The target is a tetratricopeptide repeat protein from Bacteroidales.

Target sequence: MELISNMLNTDFQEKDKLYYMRGNLYSKKSDWHKAMNDYQKAIDLNAESPAVGARKVLLDILNFYNKDMYNQ

Starting nanobody, numbered sequentially along the chain: QVQLQESGGGLVQAGGSLRLSCAASGSTSNIIYTGWYRQAPGKEREQVAGILNDGRTGYADSVKGRFTISRDNDTVYLQMNSLKPEDTAVYYCAAYTIPVGPYEPWPEYWGQGTQVTVSS

Modelled complex:
């Protein structure tokens, strides 16, 4: 977690991949808000990111259980 | 990699109960969601119930109050009470994991299915 966040504060190329990786770590920790934010950042940088699929799957799962929590 | 094995299906009279089990093996610490799905002949597969890695559960409206999903370690259960003939289907266990590789899409894993038949 901290290594990825530190690299994001540098001139690192391919930050979309770092945001996707951090999103996946947040998902493993059940930090759904931070996961979704990082997936969106990855998508904003690269529309072809696998974060597109990950965000969609996670949204579908979370909206099935508590749609008001993740309508933002 | 994750492997899922369902058990507990069978034939039961309407009003009866069954308990399905989904045993996970492999890289199970990466599972973020395990769900039960069902498919009746000629119909699309539908989500029945699911459990997140933080323990939150959800149910399709058609099974709320009758079905209960739970987890004990790497085994997810579906307790099905007050069964109806319309619950007849092949029931599948599925899981989403975060990928092992740093740039892969989320893999999904499916069991082979277990038949549930509810007679009137």

All structures and binding changes here are computed predictions, not measurements.

Predicted binding for the R56K design seems about level with the starting nanobody. In CDR2, R56 rests against target M69, whereas lysine only grazes target Y65. The M69 contact appears to count for little, and the start remains the current lead.

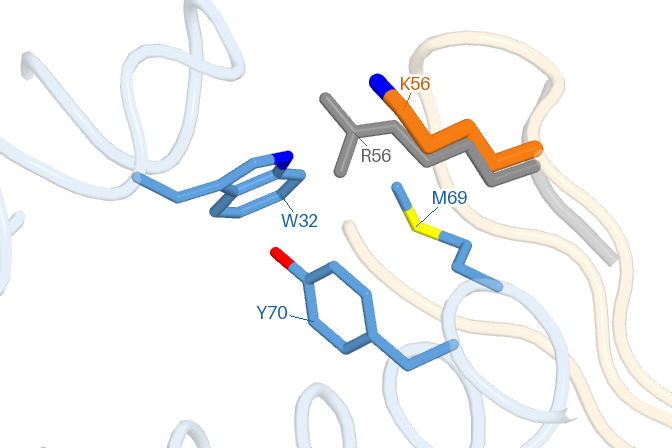
R56K near target W32, M69 and Y70, with the old side chain gray, the new one orange and target residues blue. In every panel, a dashed line is a polar contact in that particular model; the description keeps to bonds found in a majority of the models.

Y59R has essentially no effect on modelled binding. This CDR2 tyrosine only brushes target F64 and Y65, so little is lost when arginine makes no lasting contact. The edit is dropped.

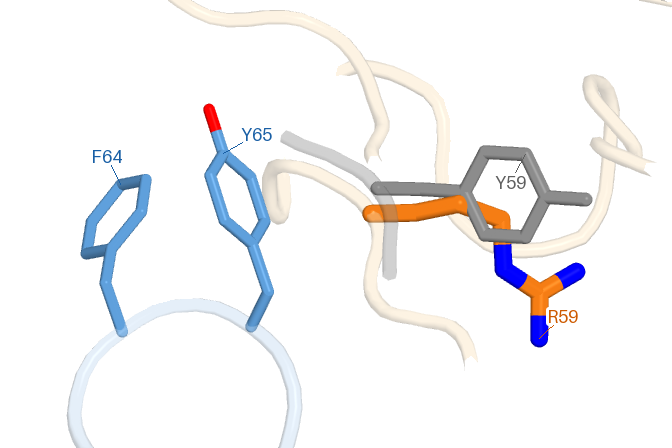
Y59R beside target F64 and Y65.

There is reason to expect that I32V makes binding neither stronger nor weaker. Both side chains at this CDR1 position skim target S27, K28 and W32, so the extra carbon probably does little. I32 stays.

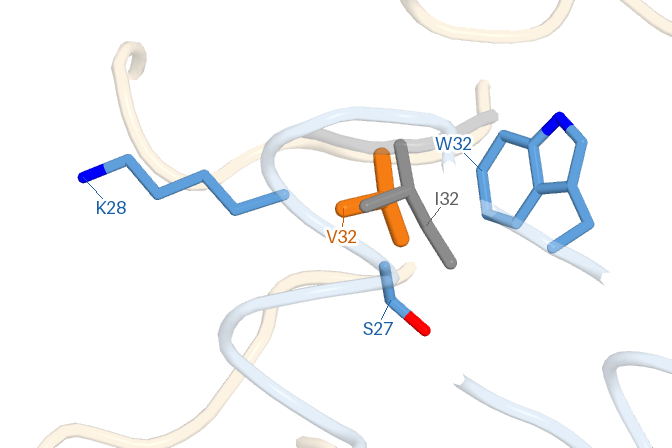
I32V with target S27, K28 and W32.

Y59V, placed in the current lead, leaves predicted binding about where it was. Valine keeps only the light touch on target F64, while binder I51 gains a backbone hydrogen bond to target Y65. The exchange brings no net benefit and is not kept.

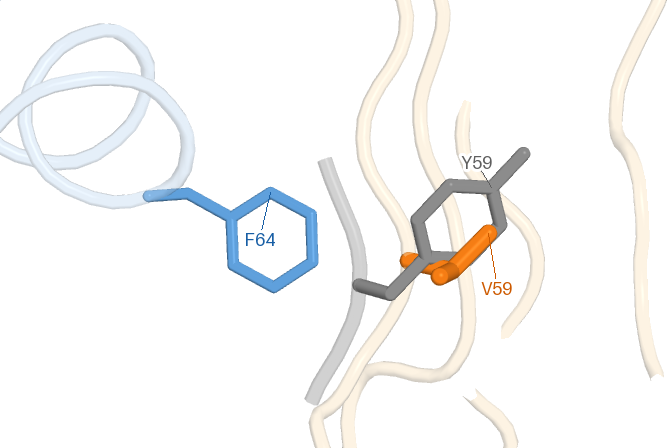
Y59V next to target F64.

Computed binding for G50Y/G58D/Y103F is far weaker than for the current lead. Beforehand, in CDR2, G50 makes a backbone hydrogen bond to target Y65 and G58 lies lightly against target F64 and Y65, while Y103 in CDR3 leans on target K17. The edited nanobody cannot be placed reliably. Crowding where the glycines were is plausible, but the edits cannot be separated, and all are discarded.

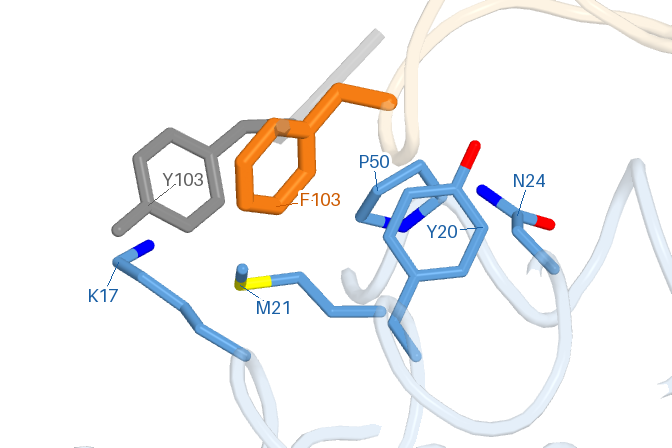
Y103F with target K17, Y20, M21, N24 and P50.

P99G improves predicted binding. Proline and glycine at this CDR3 position both just reach target Y20 and N24, but binder P102 now also settles against target K17. Releasing the backbone from the proline ring may let the loop fit this helix better. This design becomes the current lead.

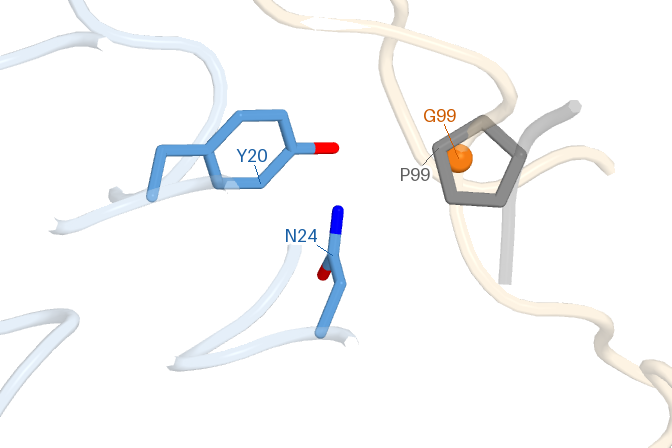
P99G beside target Y20 and N24.

G99T can be expected to make binding weaker. Threonine has the same faint contacts with target Y20 and N24, but binder W106 loses its packing against target L58. A beta-branched residue presumably restricts the loop again, with effects further along it. G99 stays.

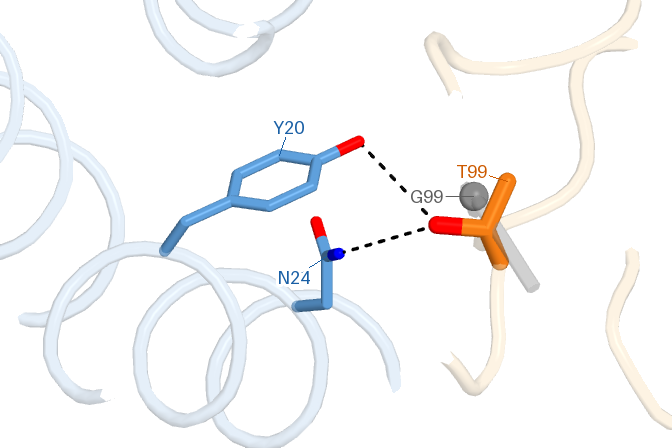
G99T beside target Y20 and N24.

In the current lead, G50A/I98V/G99V shifts modelled binding unfavorably. A50 trades the backbone hydrogen bond to target Y65 for packing on target F64. In CDR3, V98 holds target N24 and K28 as isoleucine does, and V99 only grazes N24. Binder I32 gains packing with target W32, and binder V100 with target M21 and L25, so added contacts need not mean a better design. Losing either glycine could be the cost. None of the edits is kept.

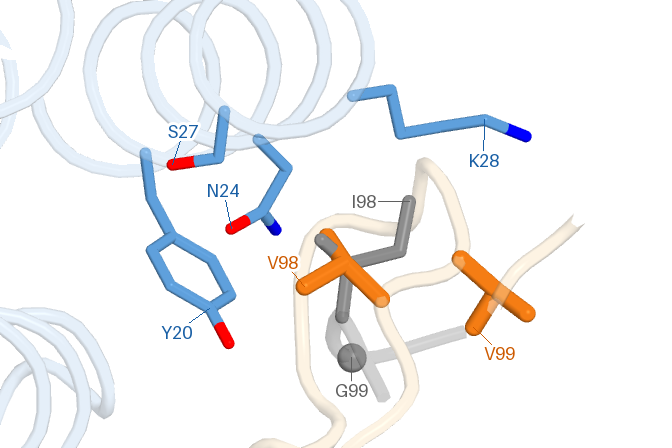
I98V and G99V with target Y20, N24, S27 and K28.

Predicted binding for Y33T seems level with the current lead. In CDR1, Y33 lies against target I61 and Y65; threonine keeps I61 and hydrogen-bonds to Y65 instead of packing on it. Binder I32 gains packing with target W32, while binder L52 comes off target I61. The changes may cancel, and the lead stands.

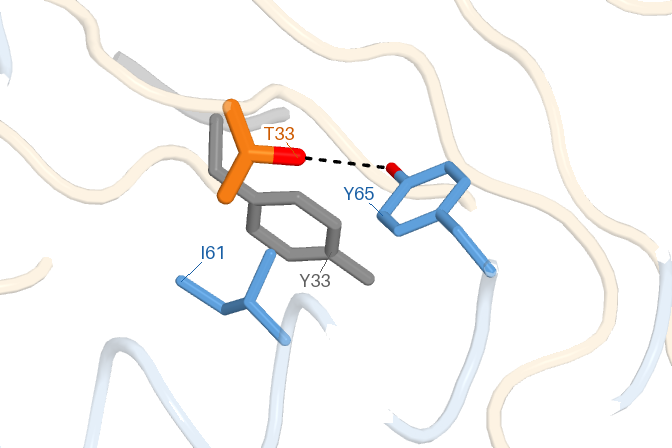
Y33T with target I61 and Y65.

G50V/N53Y/G101N greatly weakens computed binding. In the lead, N53 in CDR2 hydrogen-bonds to target S30 and the backbone of target S27 and K28, and rests on target W32. Binder G50 bonds to target Y65, and G101 in CDR3 brushes target Y20. The variant has no trustworthy pose. Tyrosine is unlikely to reproduce asparagine's compact network, though either other edit could be responsible. All are dropped.

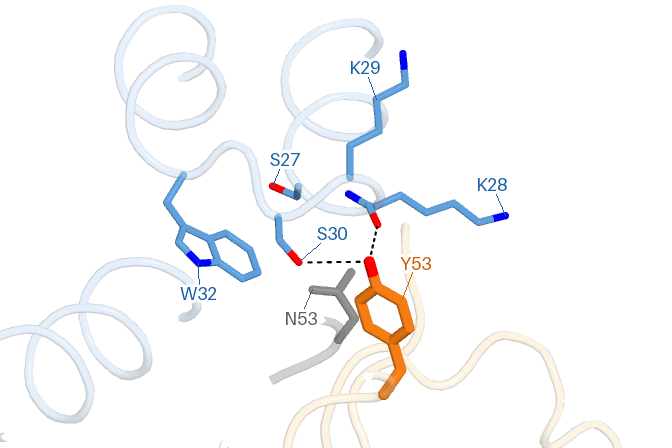
N53Y with target S27, K28, K29, S30 and W32.

There is reason to expect that Y33H makes binding much stronger. Histidine keeps the packing against target I61 and Y65 and adds a hydrogen bond to Y65. Binder L52 moves from target I61 to L62, and binder Y96 picks up I61. Threonine offers a hydrogen bond too, without benefit, so the advantage probably lies in a compact ring that both packs and bonds. This design is now the current lead.

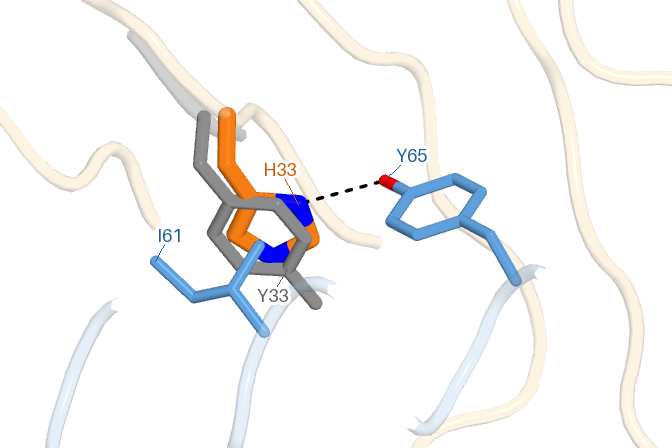
Y33H with target I61 and Y65.

G50N/L52A/Y103V, placed in this lead, shifts predicted binding sharply for the worse. Before the edits, binder G50 skims target F64 and Y65, L52 in CDR2 nestles among target W32, L62 and Y65, and binder Y103 meets target K17. No reliable arrangement emerges afterward. Lost hydrophobic packing and added bulk at position 50 are both plausible causes. The lead is unchanged.

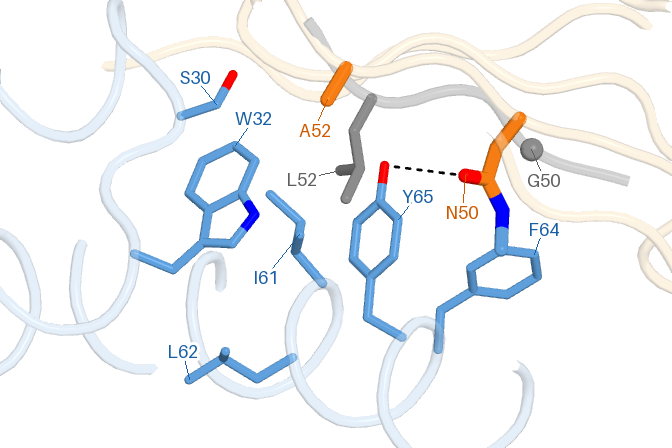
L52A and G50N with target S30, W32, I61, L62, F64 and Y65.

Modelled binding for Y96L is far weaker than for the current lead. Y96 in CDR3 spans target V57 and I61, but leucine reaches only V57. Binder L52 also loses target L62, and a regained backbone hydrogen bond from binder G50 to target Y65 does not compensate. This hydrophobic helix face seems to need the ring's reach, so Y96 stays.

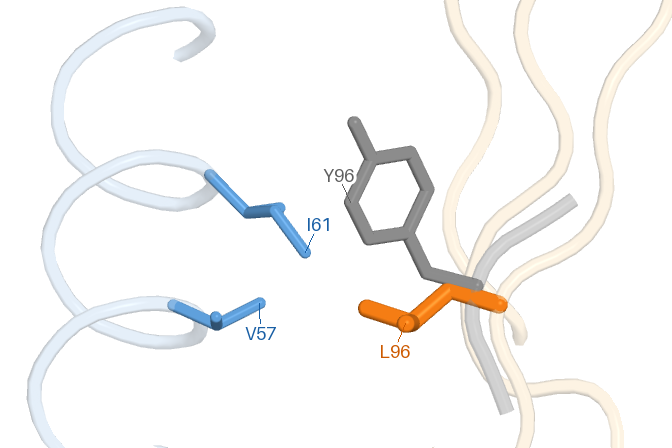
Y96L against target V57 and I61.

G58S/I98V/P107K improves predicted binding. Where G58 makes only glancing contact, S58 sits against target F64 and Y65 and hydrogen-bonds to the F64 backbone. V98 preserves the contacts with target N24 and K28, and CDR3 position 107 has no persistent target contact before or after. Serine is the visible candidate, but no design isolates it, and removing the proline could also alter the loop. All three edits pass into the current lead.

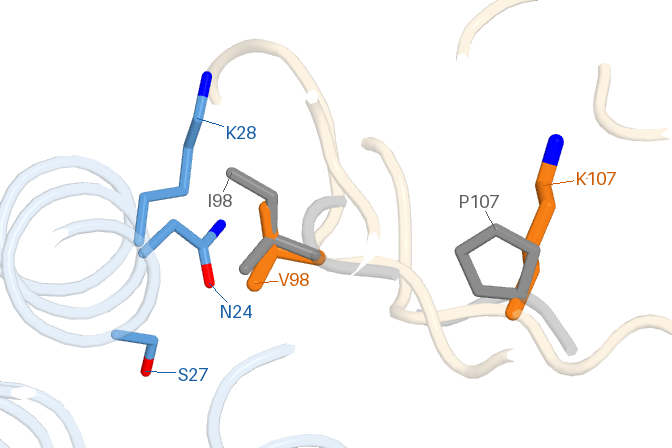
I98V and P107K with target N24, S27 and K28.

D54E is expected to make binding neither stronger nor weaker. Either acid at this CDR2 position rests on target S30 and makes a backbone hydrogen bond to it. The longer glutamate also hydrogen-bonds to target W32, with no evident gain, and D54 is retained.

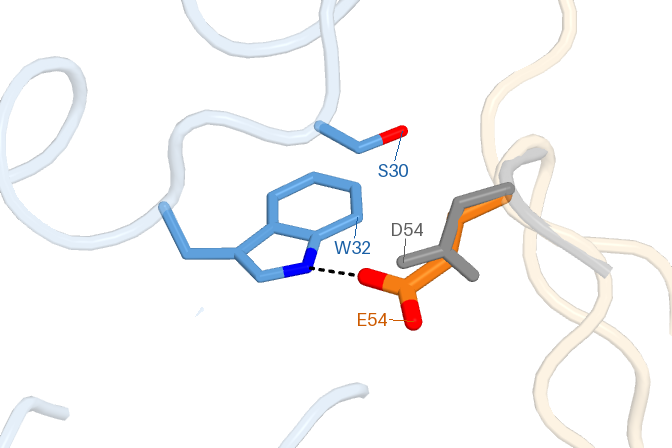
D54E near target S30 and W32.

H33Y, placed in the current lead, shifts computed binding unfavorably. Tyrosine keeps target I61 but loses both the packing and the hydrogen bond with target Y65, supporting the idea that the smaller ring fits better here. H33 stays.

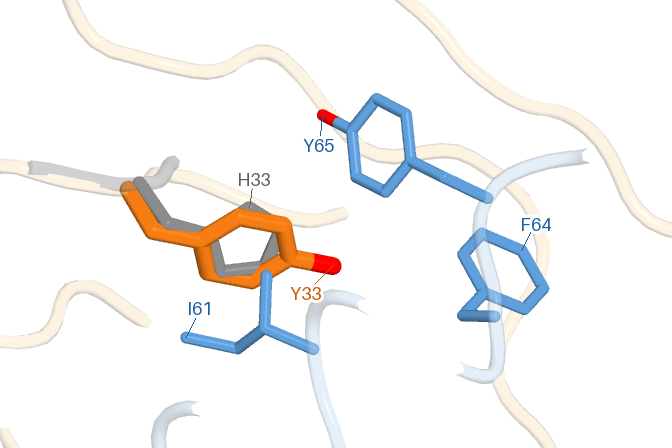
H33Y with target I61, F64 and Y65.

The best design overall is Y33H/G58S/I98V/P99G/P107K, predicted to bind far better than the start.

Final sequence: QVQLQESGGGLVQAGGSLRLSCAASGSTSNIIHTGWYRQAPGKEREQVAGILNDGRTSYADSVKGRFTISRDNDTVYLQMNSLKPEDTAVYYCAAYTVGVGPYEPWKEYWGQGTQVTVSS

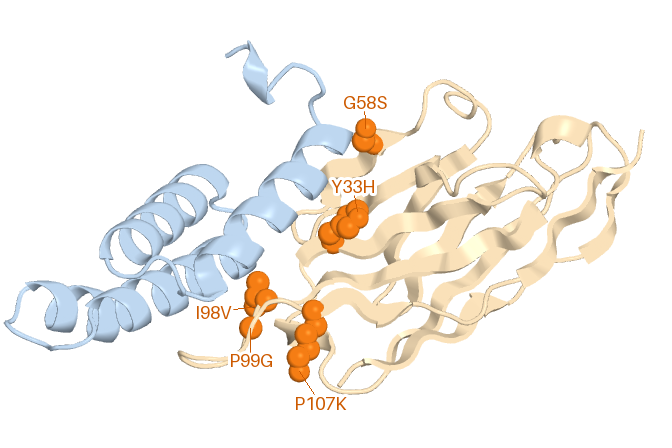
The final complex, with the target pale blue, the binder pale orange and side chains that differ from the start as orange spheres.

The predictions favor a binder that closely covers the target's hydrophobic helix face at V57, I61, F64 and Y65. That means a compact, hydrogen-bonding ring at binder position 33 and a long aromatic at 96, with L52 bridging target W32 and Y65. A small polar serine fits at 58, though its benefit is seen only alongside other edits. On the target's K17 to K28 helix, glycine is favored at binder position 99, where it finally makes a backbone hydrogen bond to target N24. Binder N53 supplies a polar network around target S27 to S30, and binder W106 bonds to target N24 while lying against target S27, Y39, A54, V57 and L58. Both look worth preserving on their contacts, although neither is edited alone.

Binder positions 32, 54, 56 and 59 tolerate the edits tried, without predicted gain. The predictions disfavor leucine at 96 and proline or beta-branched residues at 99. Every design that replaces G50 also fares worse, always with other edits present, so the cautious choice is to leave a glycine there, facing target F64 and Y65.